Mutating a minibinder against a winged helix DNA-binding domain-containing protein

The starting design is a helical minibinder of 86 residues. It sits against its target, a winged helix DNA-binding domain-containing protein from Alphaproteobacteria, mainly through its fourth helix, with support from the second and third. All structures and binding outcomes here are computed, not measured.

Target sequence: MVSDMTEEQPDRIIHQPVRTRIMAALFPLDPGAMLEFRDLKILTGASDGNLGGHITALEKARYIEVIKDFKAKRPRTRLMLSAEGRKAFDAYRTFLRALLDDGG

Starting design: MSLRERFERIFERLAERADLSNPEDRRLLRRLRERAERRFRESDEEDREQIEEMLNFMEGFMRIASPSSMAEAVEFIVFIFLLASQ

The two are predicted to dock like this:
């Protein structure tokens, strides 16, 4: 008889292709390091509007911090992983490892 | 260049940056190669775009993000590869 086990549920804010890629890009950086919006567009392949929506979702969850300023008179948007986001993504890694280790 | 050839070039660069004295880094690199080989063996034309997006992420990640922990970087690349195959 197969045991009826409830699988651990992934973080619903992070468990989305674009948002996972954003978190994965930020997590292995040095503490306090930031990525620019334009770099995340390249890394995720998302359009401006789509990426902006995902960034807003992560910011509302308090998983990232968004810093808006200017560089050479041009607007600049940078992202940094928060302490809460780091903890949340670390937990999400446990879910991903379980999926990866199904055969070993 | 074929997608497999692109993967091999990216994999070599990852392996050069990994700490091969660390057993966990070696294990993650082995798992990445195993998962990639399975994906290339099982893929068809519909999978080509998805695999291309994964390879683009891998290349961009190493160039743009310049991660400080290669073990974590490799692990996340494997996760992205895994999630893309679902």
């Amino acid at each position: 008889m197969v045991s009826d086990m409830t699988e651990e549920q992934p973080d619903r804010i992070i468990h989305q292709p674009v948002r996972t890629r954003i978190m994965a890009a930020l997590f292995p950086l040095d503490p306090g390091a930031m990525l620019e919006f334009r770099d995340l567009k390249i890394l995720t392949g998302a359009s401006d509007g789509n990426l902006g929506g995902h960034i807003t979702a992560l910011e509302k969850a308090r998983y990232i911090e968004v810093i808006k300023d200017f560089k050479a008179k041009r607007p600049r948007t940078r992202l940094m992983l928060s302490a809460e986001g780091r903890k949340a993504f670390d937990a999400y890694r446990t879910f991903l490892r379980a999926l990866l280790d199904d055969g070993g | 260049m074929s997608l497999r050839e692109r993967f091999e070039r990216i994999f070599e660069r990852l392996a050069e940056r990994a700490d091969l004295s660390n057993p966990e880094d070696r294990r993650l690199l082995r798992r990445l190669r195993e998962r990639a080989e399975r994906r290339f063996r099982e893929s068809d034309e519909e999978d080509r775009e998805q695999i291309e997006e994964m390879l683009n992420f891998m290349e961009g990640f190493m160039r743009i993000a310049s991660p400080s922990s290669m073990a974590e970087a490799v692990e996340f690349i494997v996760f992205i590869f895994l999630l893309a195959s679902q």

On the binder's fourth helix, F76, F79, L82 and L83 cover a largely nonpolar surface that includes the target's A24, F27, F89, L96 and L100. Alongside them, the binder's E75 forms salt bridges with the target's R93 and R97. From the third helix, F57 and F61 rest on the target's R21, A25, P28 and L43, while R31 of the second helix reaches the target's L100 and D101. Each round mutates the parent sequence, meaning the best design so far, and is judged against it.

Round 1. The mutations are A to Y at position 65 and S to E at position 69. Predicted affinity is higher. Both original side chains only graze the target. Y65, in the loop before the fourth helix, now hydrogen bonds to the backbone of the target's A24 and A25 and lies against A25, P28 and L29. E69, on the fourth helix, meets the target's P28, L29 and D30 and hydrogen bonds to the D30 backbone. The added contact plausibly outweighs having two acids close together. This variant becomes the parent sequence.

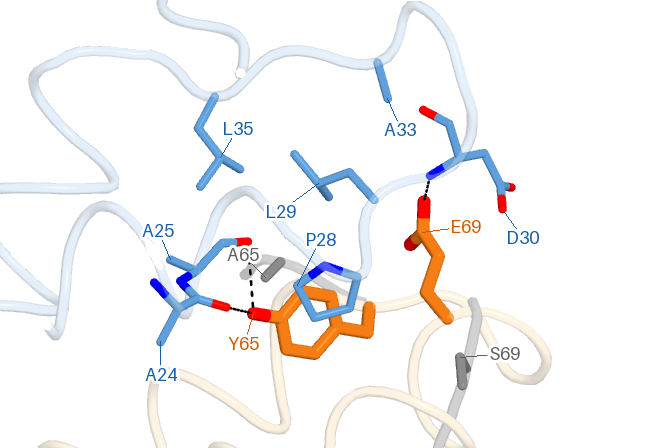
A to Y at position 65 and S to E at position 69 near the target's A24, A25, P28, L29 and D30, with old side chains gray, new ones orange and target residues blue. Here and below, any dashes link polar atoms that lie close in one sampled model; the discussion ignores those that don't recur across predictions.

Round 2. R goes to E at position 31, and E to K at position 72. The variant is inferior by the score and is dropped. R31 hydrogen bonds to the backbone of the target's L100 and pairs with D101, whereas E31, which shares the aspartate's charge, makes no lasting contact. On the fourth helix, K72 gives up the target's F27 but gains a salt bridge to D30 and a hydrogen bond to the P28 backbone, apparently too little compensation.

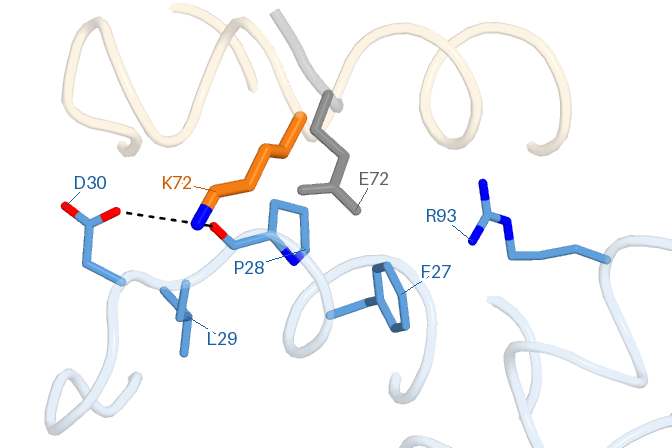
E to K at position 72, with the target's F27, P28, D30 and R93.

Round 3. With E to Y at position 69 and Q to F at position 86, the design is less likely to bind, by the model. Y69 keeps only the target's P28, losing L29 and the hydrogen bond to D30. At the binder's tail, F86 reaches the target's H15 and L99, where glutamine contributed little. Contacts made by the binder's R31 and F61 also thin out, so the cost may be spread around. The parent sequence stays.

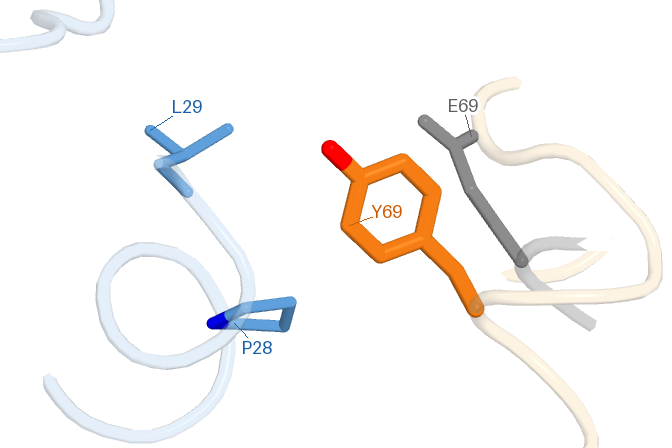
E to Y at position 69 beside the target's P28 and L29, with the old binder laid onto the new pose.

Round 4. The changes are E to A at position 69 and L to D at position 82. They are predicted to destabilize the complex severely, and neither is kept. The model cannot place this binder with confidence, so any explanation rests on the parent. Alanine would shorten the reach toward the target's P28 to D30 loop, and D82 would put a charge on the fourth helix beside the target's nonpolar L100.

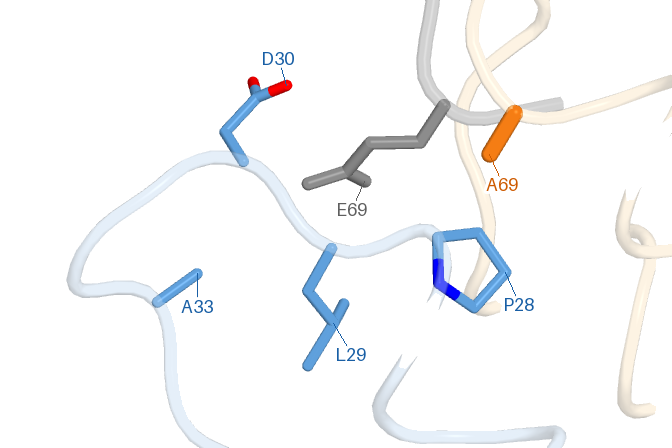
E to A at position 69 near the target's P28, L29 and D30, with the variant laid onto the earlier design's pose.

Round 5. This round pairs S to D at position 66 with E to D at position 75. Predicted affinity is far lower, and the pair is discarded. No reliable binding geometry emerges. In the parent, the loop residue S66 lies at the edge of the target's D30, which an aspartate might repel. D75 keeps its charge but is one carbon shorter, perhaps too short to bridge the target's R93 and R97.

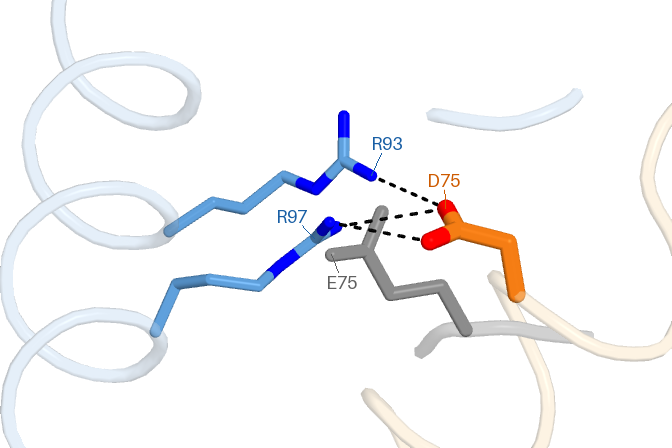
E to D at position 75, with the target's R93 and R97.

Round 6. F becomes I at position 57, and F becomes E at position 79. By the score the result is far inferior, leaving the parent sequence unchanged. F57 spreads across the target's R21, L43, T44 and G45, while I57 touches only L43. F79 covers the target's L96, R97 and L100, while E79 retains only L96. Lost nonpolar cover and a carboxylate against leucine are both plausible costs.

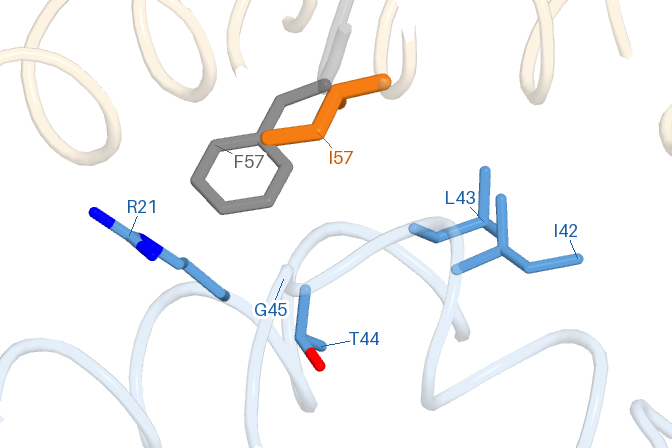
F to I at position 57, with the target's R21, L43, T44 and G45.

Round 7. The mutations are E to A at position 69 and E to K at position 75. By the model, this design is much less likely to bind, and it is set aside. Its placement is too uncertain to read contacts from. K75 would face the target's R93 and R97 with a like charge in place of the salt bridges. A69 also appears in round 4, but never alone, so its share is unknown.

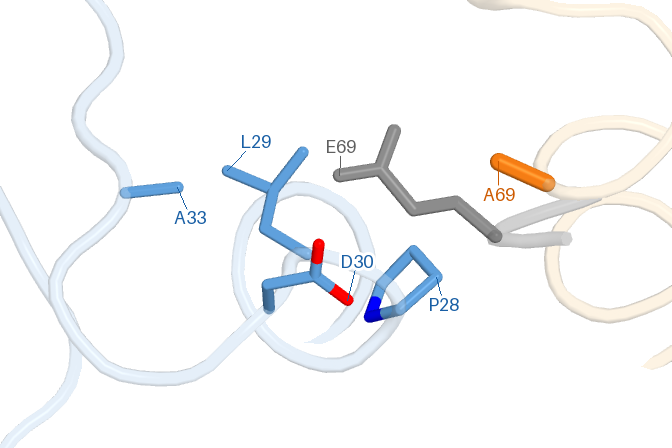
E to A at position 69, near the target's P28, L29 and D30.

Round 8. F goes to A at position 76, and F to L at position 79. The pair is predicted to stabilize the complex and enters the parent sequence. F76 touches the target's A24, F27, P28, F89 and R93, yet A76 keeps only F89. L79 holds the same target residues as the phenylalanine: L96, R97 and L100. Contacts alone do not explain the gain. Smaller side chains may let the fourth helix settle better, as the binder's E75 now lies against the target's R97 and its I80 against the target's T20.

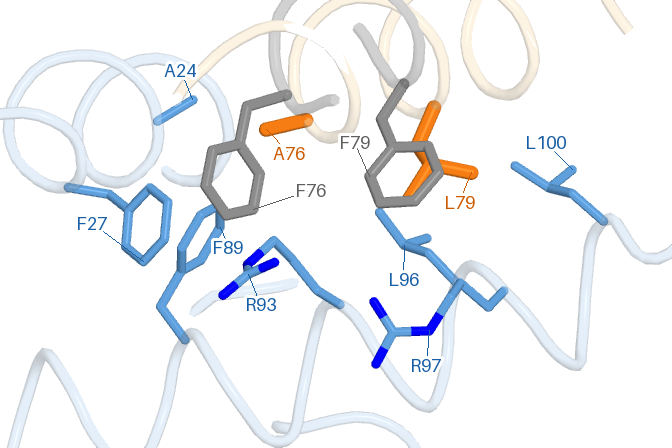
F to A at position 76 and F to L at position 79, with the target's A24, F27, F89, L96, R97 and L100.

Round 9. Next come R to K at position 31 and F to L at position 61. The design is superior by the score, and both mutations carry forward. K31 keeps the hydrogen bond to the target's L100 backbone and restores the D101 salt bridge, which lapses in round 8. L61 stays on the target's A25 and L43 but releases A24, whose backbone gains a hydrogen bond from the binder's Y65. Leucine may leave the tyrosine more room, though either mutation could account for the gain.

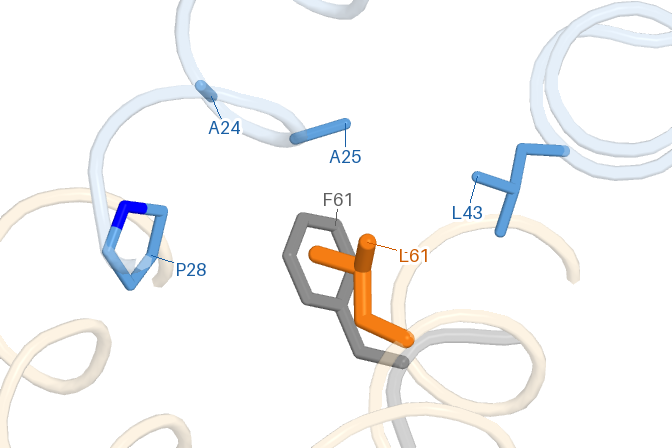
F to L at position 61, with the target's A24, A25, P28 and L43.

Round 10. With L to M at position 61 and L to F at position 79, predicted affinity falls sharply. M61 keeps the target's A25 but loses L43, and F79 trades the target's R93 for L100. The binder's K31 salt bridge and the Y65 bond to the target's A24 also disappear. The ring at 79, tolerated in earlier parents, may shift the fit here. Both leucines stay.

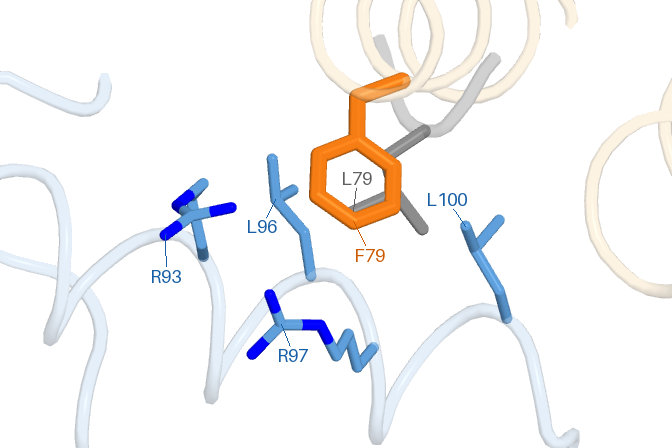
L to F at position 79, with the target's R93, L96, R97 and L100.

Round 11. I changes to V at position 64, and I to S at position 80. The variant is far inferior by the score and is not kept. At the end of the third helix, I64 rests on the target's L35, but the shorter V64 finds no stable partner. On the fourth helix, S80 leaves the target's T20 and only brushes R21. Both changes probably leave nonpolar surface uncovered.

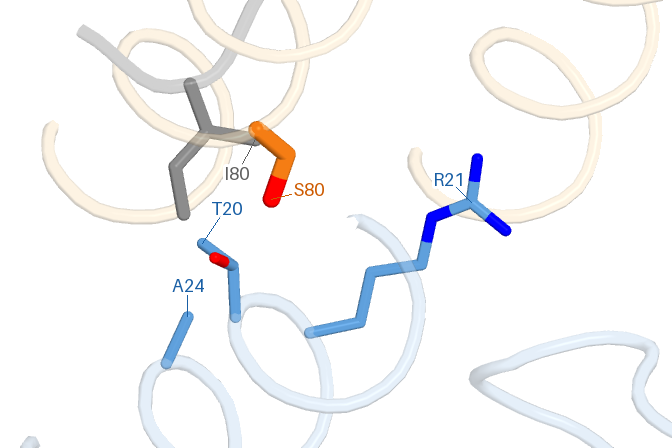
I to S at position 80, with the target's T20, R21 and A24.

Round 12. The mutations are I to L at position 64 and Y to M at position 65. Binding is less likely, by the model, so the parent sequence stands. L64 moves from the target's L35 to D39 and L43. M65 lies against the target's A25 and P28 but loses L29. Lacking a hydroxyl, it also gives up both hydrogen bonds to the target's backbone, a likely cost.

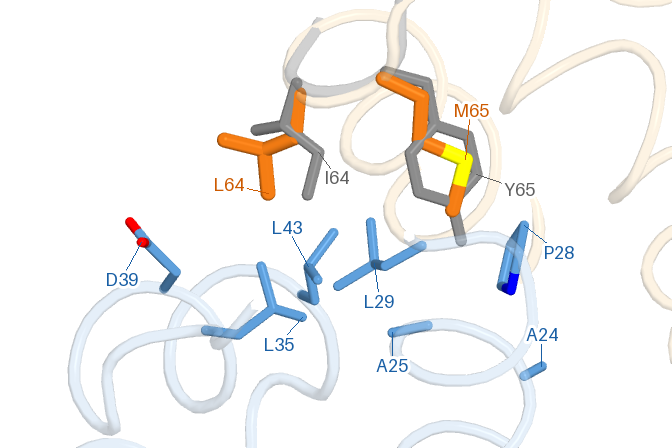
I to L at position 64 and Y to M at position 65, with the target's A24, A25, P28, L29, L35 and L43.

Round 13. I goes to Q at position 64, and L to H at position 79. The pair is predicted to destabilize the complex greatly and is dropped. Q64 exchanges the target's L35 for L43, while H79 keeps the target's L96 and R97 but loses R93. Both put polar groups against leucines, which probably suits these sites poorly.

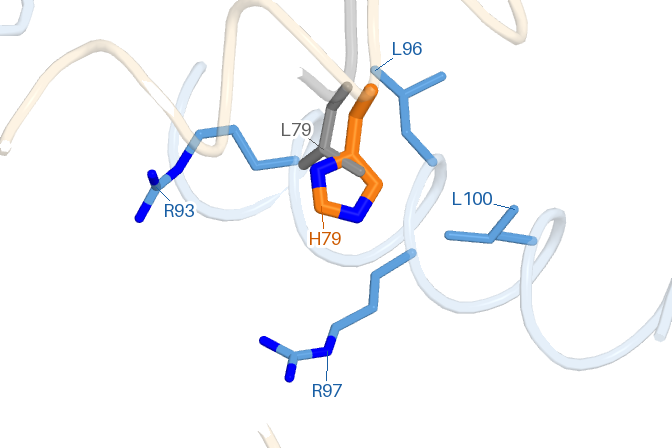
L to H at position 79, with the target's R93, L96 and R97.

Round 14. This round combines L to W at position 79 with Q to F at position 86. Predicted affinity is much lower, and the parent sequence is retained. W79 touches the target's R93 and L96 but not R97. F86, unlike in round 3, finds no lasting contact. The binder's K31 loses both its links to the target's L100 and D101, suggesting that the bulky indole may push this part of the interface apart.

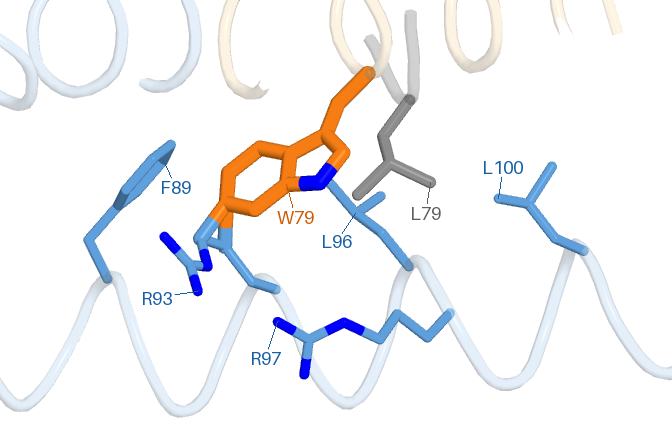
L to W at position 79, with the target's F89, R93, L96 and R97.

Round 15. M becomes D at position 54, and E becomes L at position 69. By the model, the variant is far less likely to bind, and it goes no further. On the third helix, D54 forms a salt bridge with the target's R21, which methionine only skims. L69 keeps the target's L29 but loses P28, as does the binder's E72, and K31 and Y65 each shed a hydrogen bond. The new charge pair apparently cannot offset these scattered losses.

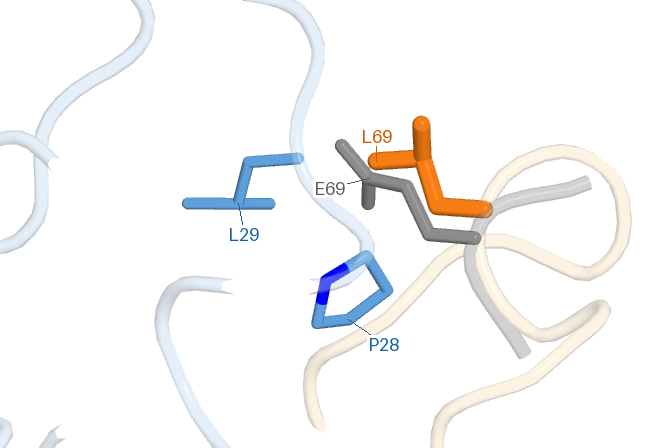
E to L at position 69, with the target's P28 and L29.

Round 16. The changes are F to E at position 57 and L to A at position 82. The score rates the design far inferior, so neither is adopted. E57 makes a salt bridge with the target's R21 but abandons the ring's packing against R21 and L43. A82 still touches the target's L100 with less surface to offer, and the binder's K31 loses its polar links nearby. Charge pairing seems a poor substitute for nonpolar cover here.

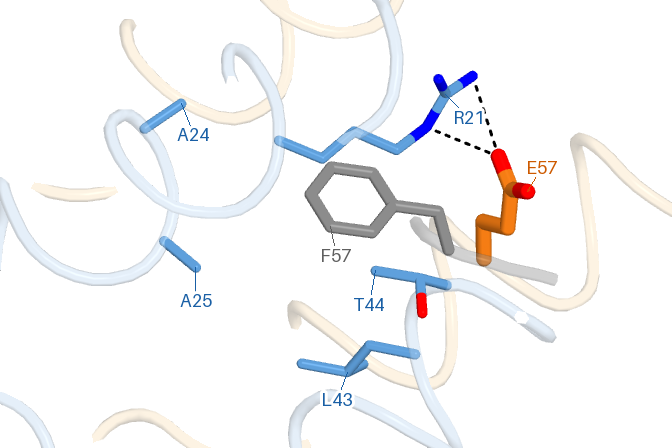
F to E at position 57, with the target's R21, L43 and T44.

Round 17. L goes to V at position 61, and Y to F at position 65. These are predicted to destabilize the complex heavily and are rejected. The model gives no trustworthy arrangement of the two chains. F65 lacks the hydroxyl that could bond to the target's A24 and A25 backbone, and V61 may be too short to span the target's A25 and L43. Their effects cannot be separated.

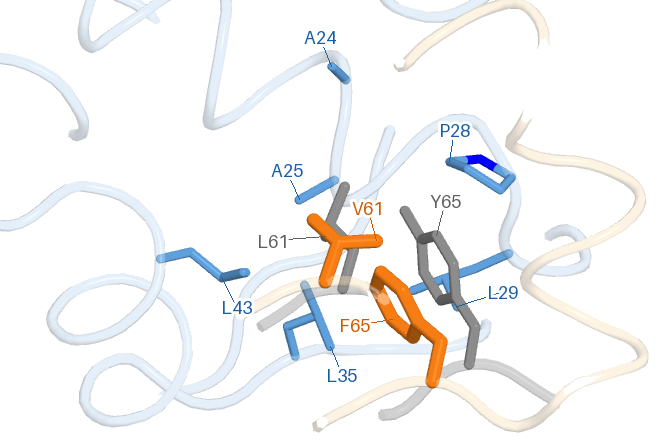
L to V at position 61 and Y to F at position 65, with the target's A24, A25, P28, L29 and L43.

The best design is the one from round 9, carrying K31, L61, Y65, E69, A76 and L79. It is far superior to the start by the score, and its interface is predicted with confidence.

Final design: MSLRERFERIFERLAERADLSNPEDRRLLRKLRERAERRFRESDEEDREQIEEMLNFMEGLMRIYSPSEMAEAVEAIVLIFLLASQ

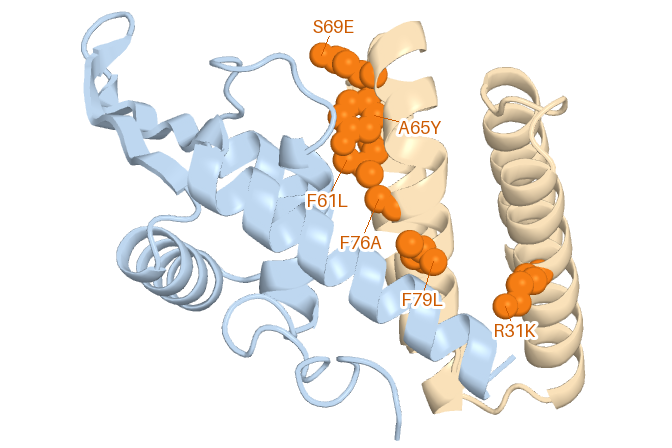
The whole final complex, with the target pale blue, the binder pale orange and side chains that differ from the start as orange spheres.

Because mutations come in pairs, the preferences at single positions are inferences. The predictions favor a nonpolar fourth helix of moderate bulk: A76 against the target's F89, L79 against its R93, L96 and R97, I80 against its T20, and L82 and L83 against its L100 and L96. Beside this, they favor F57, L61 and I64 covering the target's R21, A25, L43 and L35. Position 65 does best with tyrosine, which both packs and hydrogen bonds to the target's backbone, and position 69 with glutamate along the target's P28 and L29. At the edges, they favor a long acid at 75 for the target's R93 and R97, and a base at 31 for its D101.

The predictions argue against reversing those two charges, shortening E75, removing the Y65 hydroxyl or returning a ring to position 79. They also disfavor polar or charged side chains at 57, 64, 79, 80 and 82, even where a new salt bridge to the target's R21 is on offer.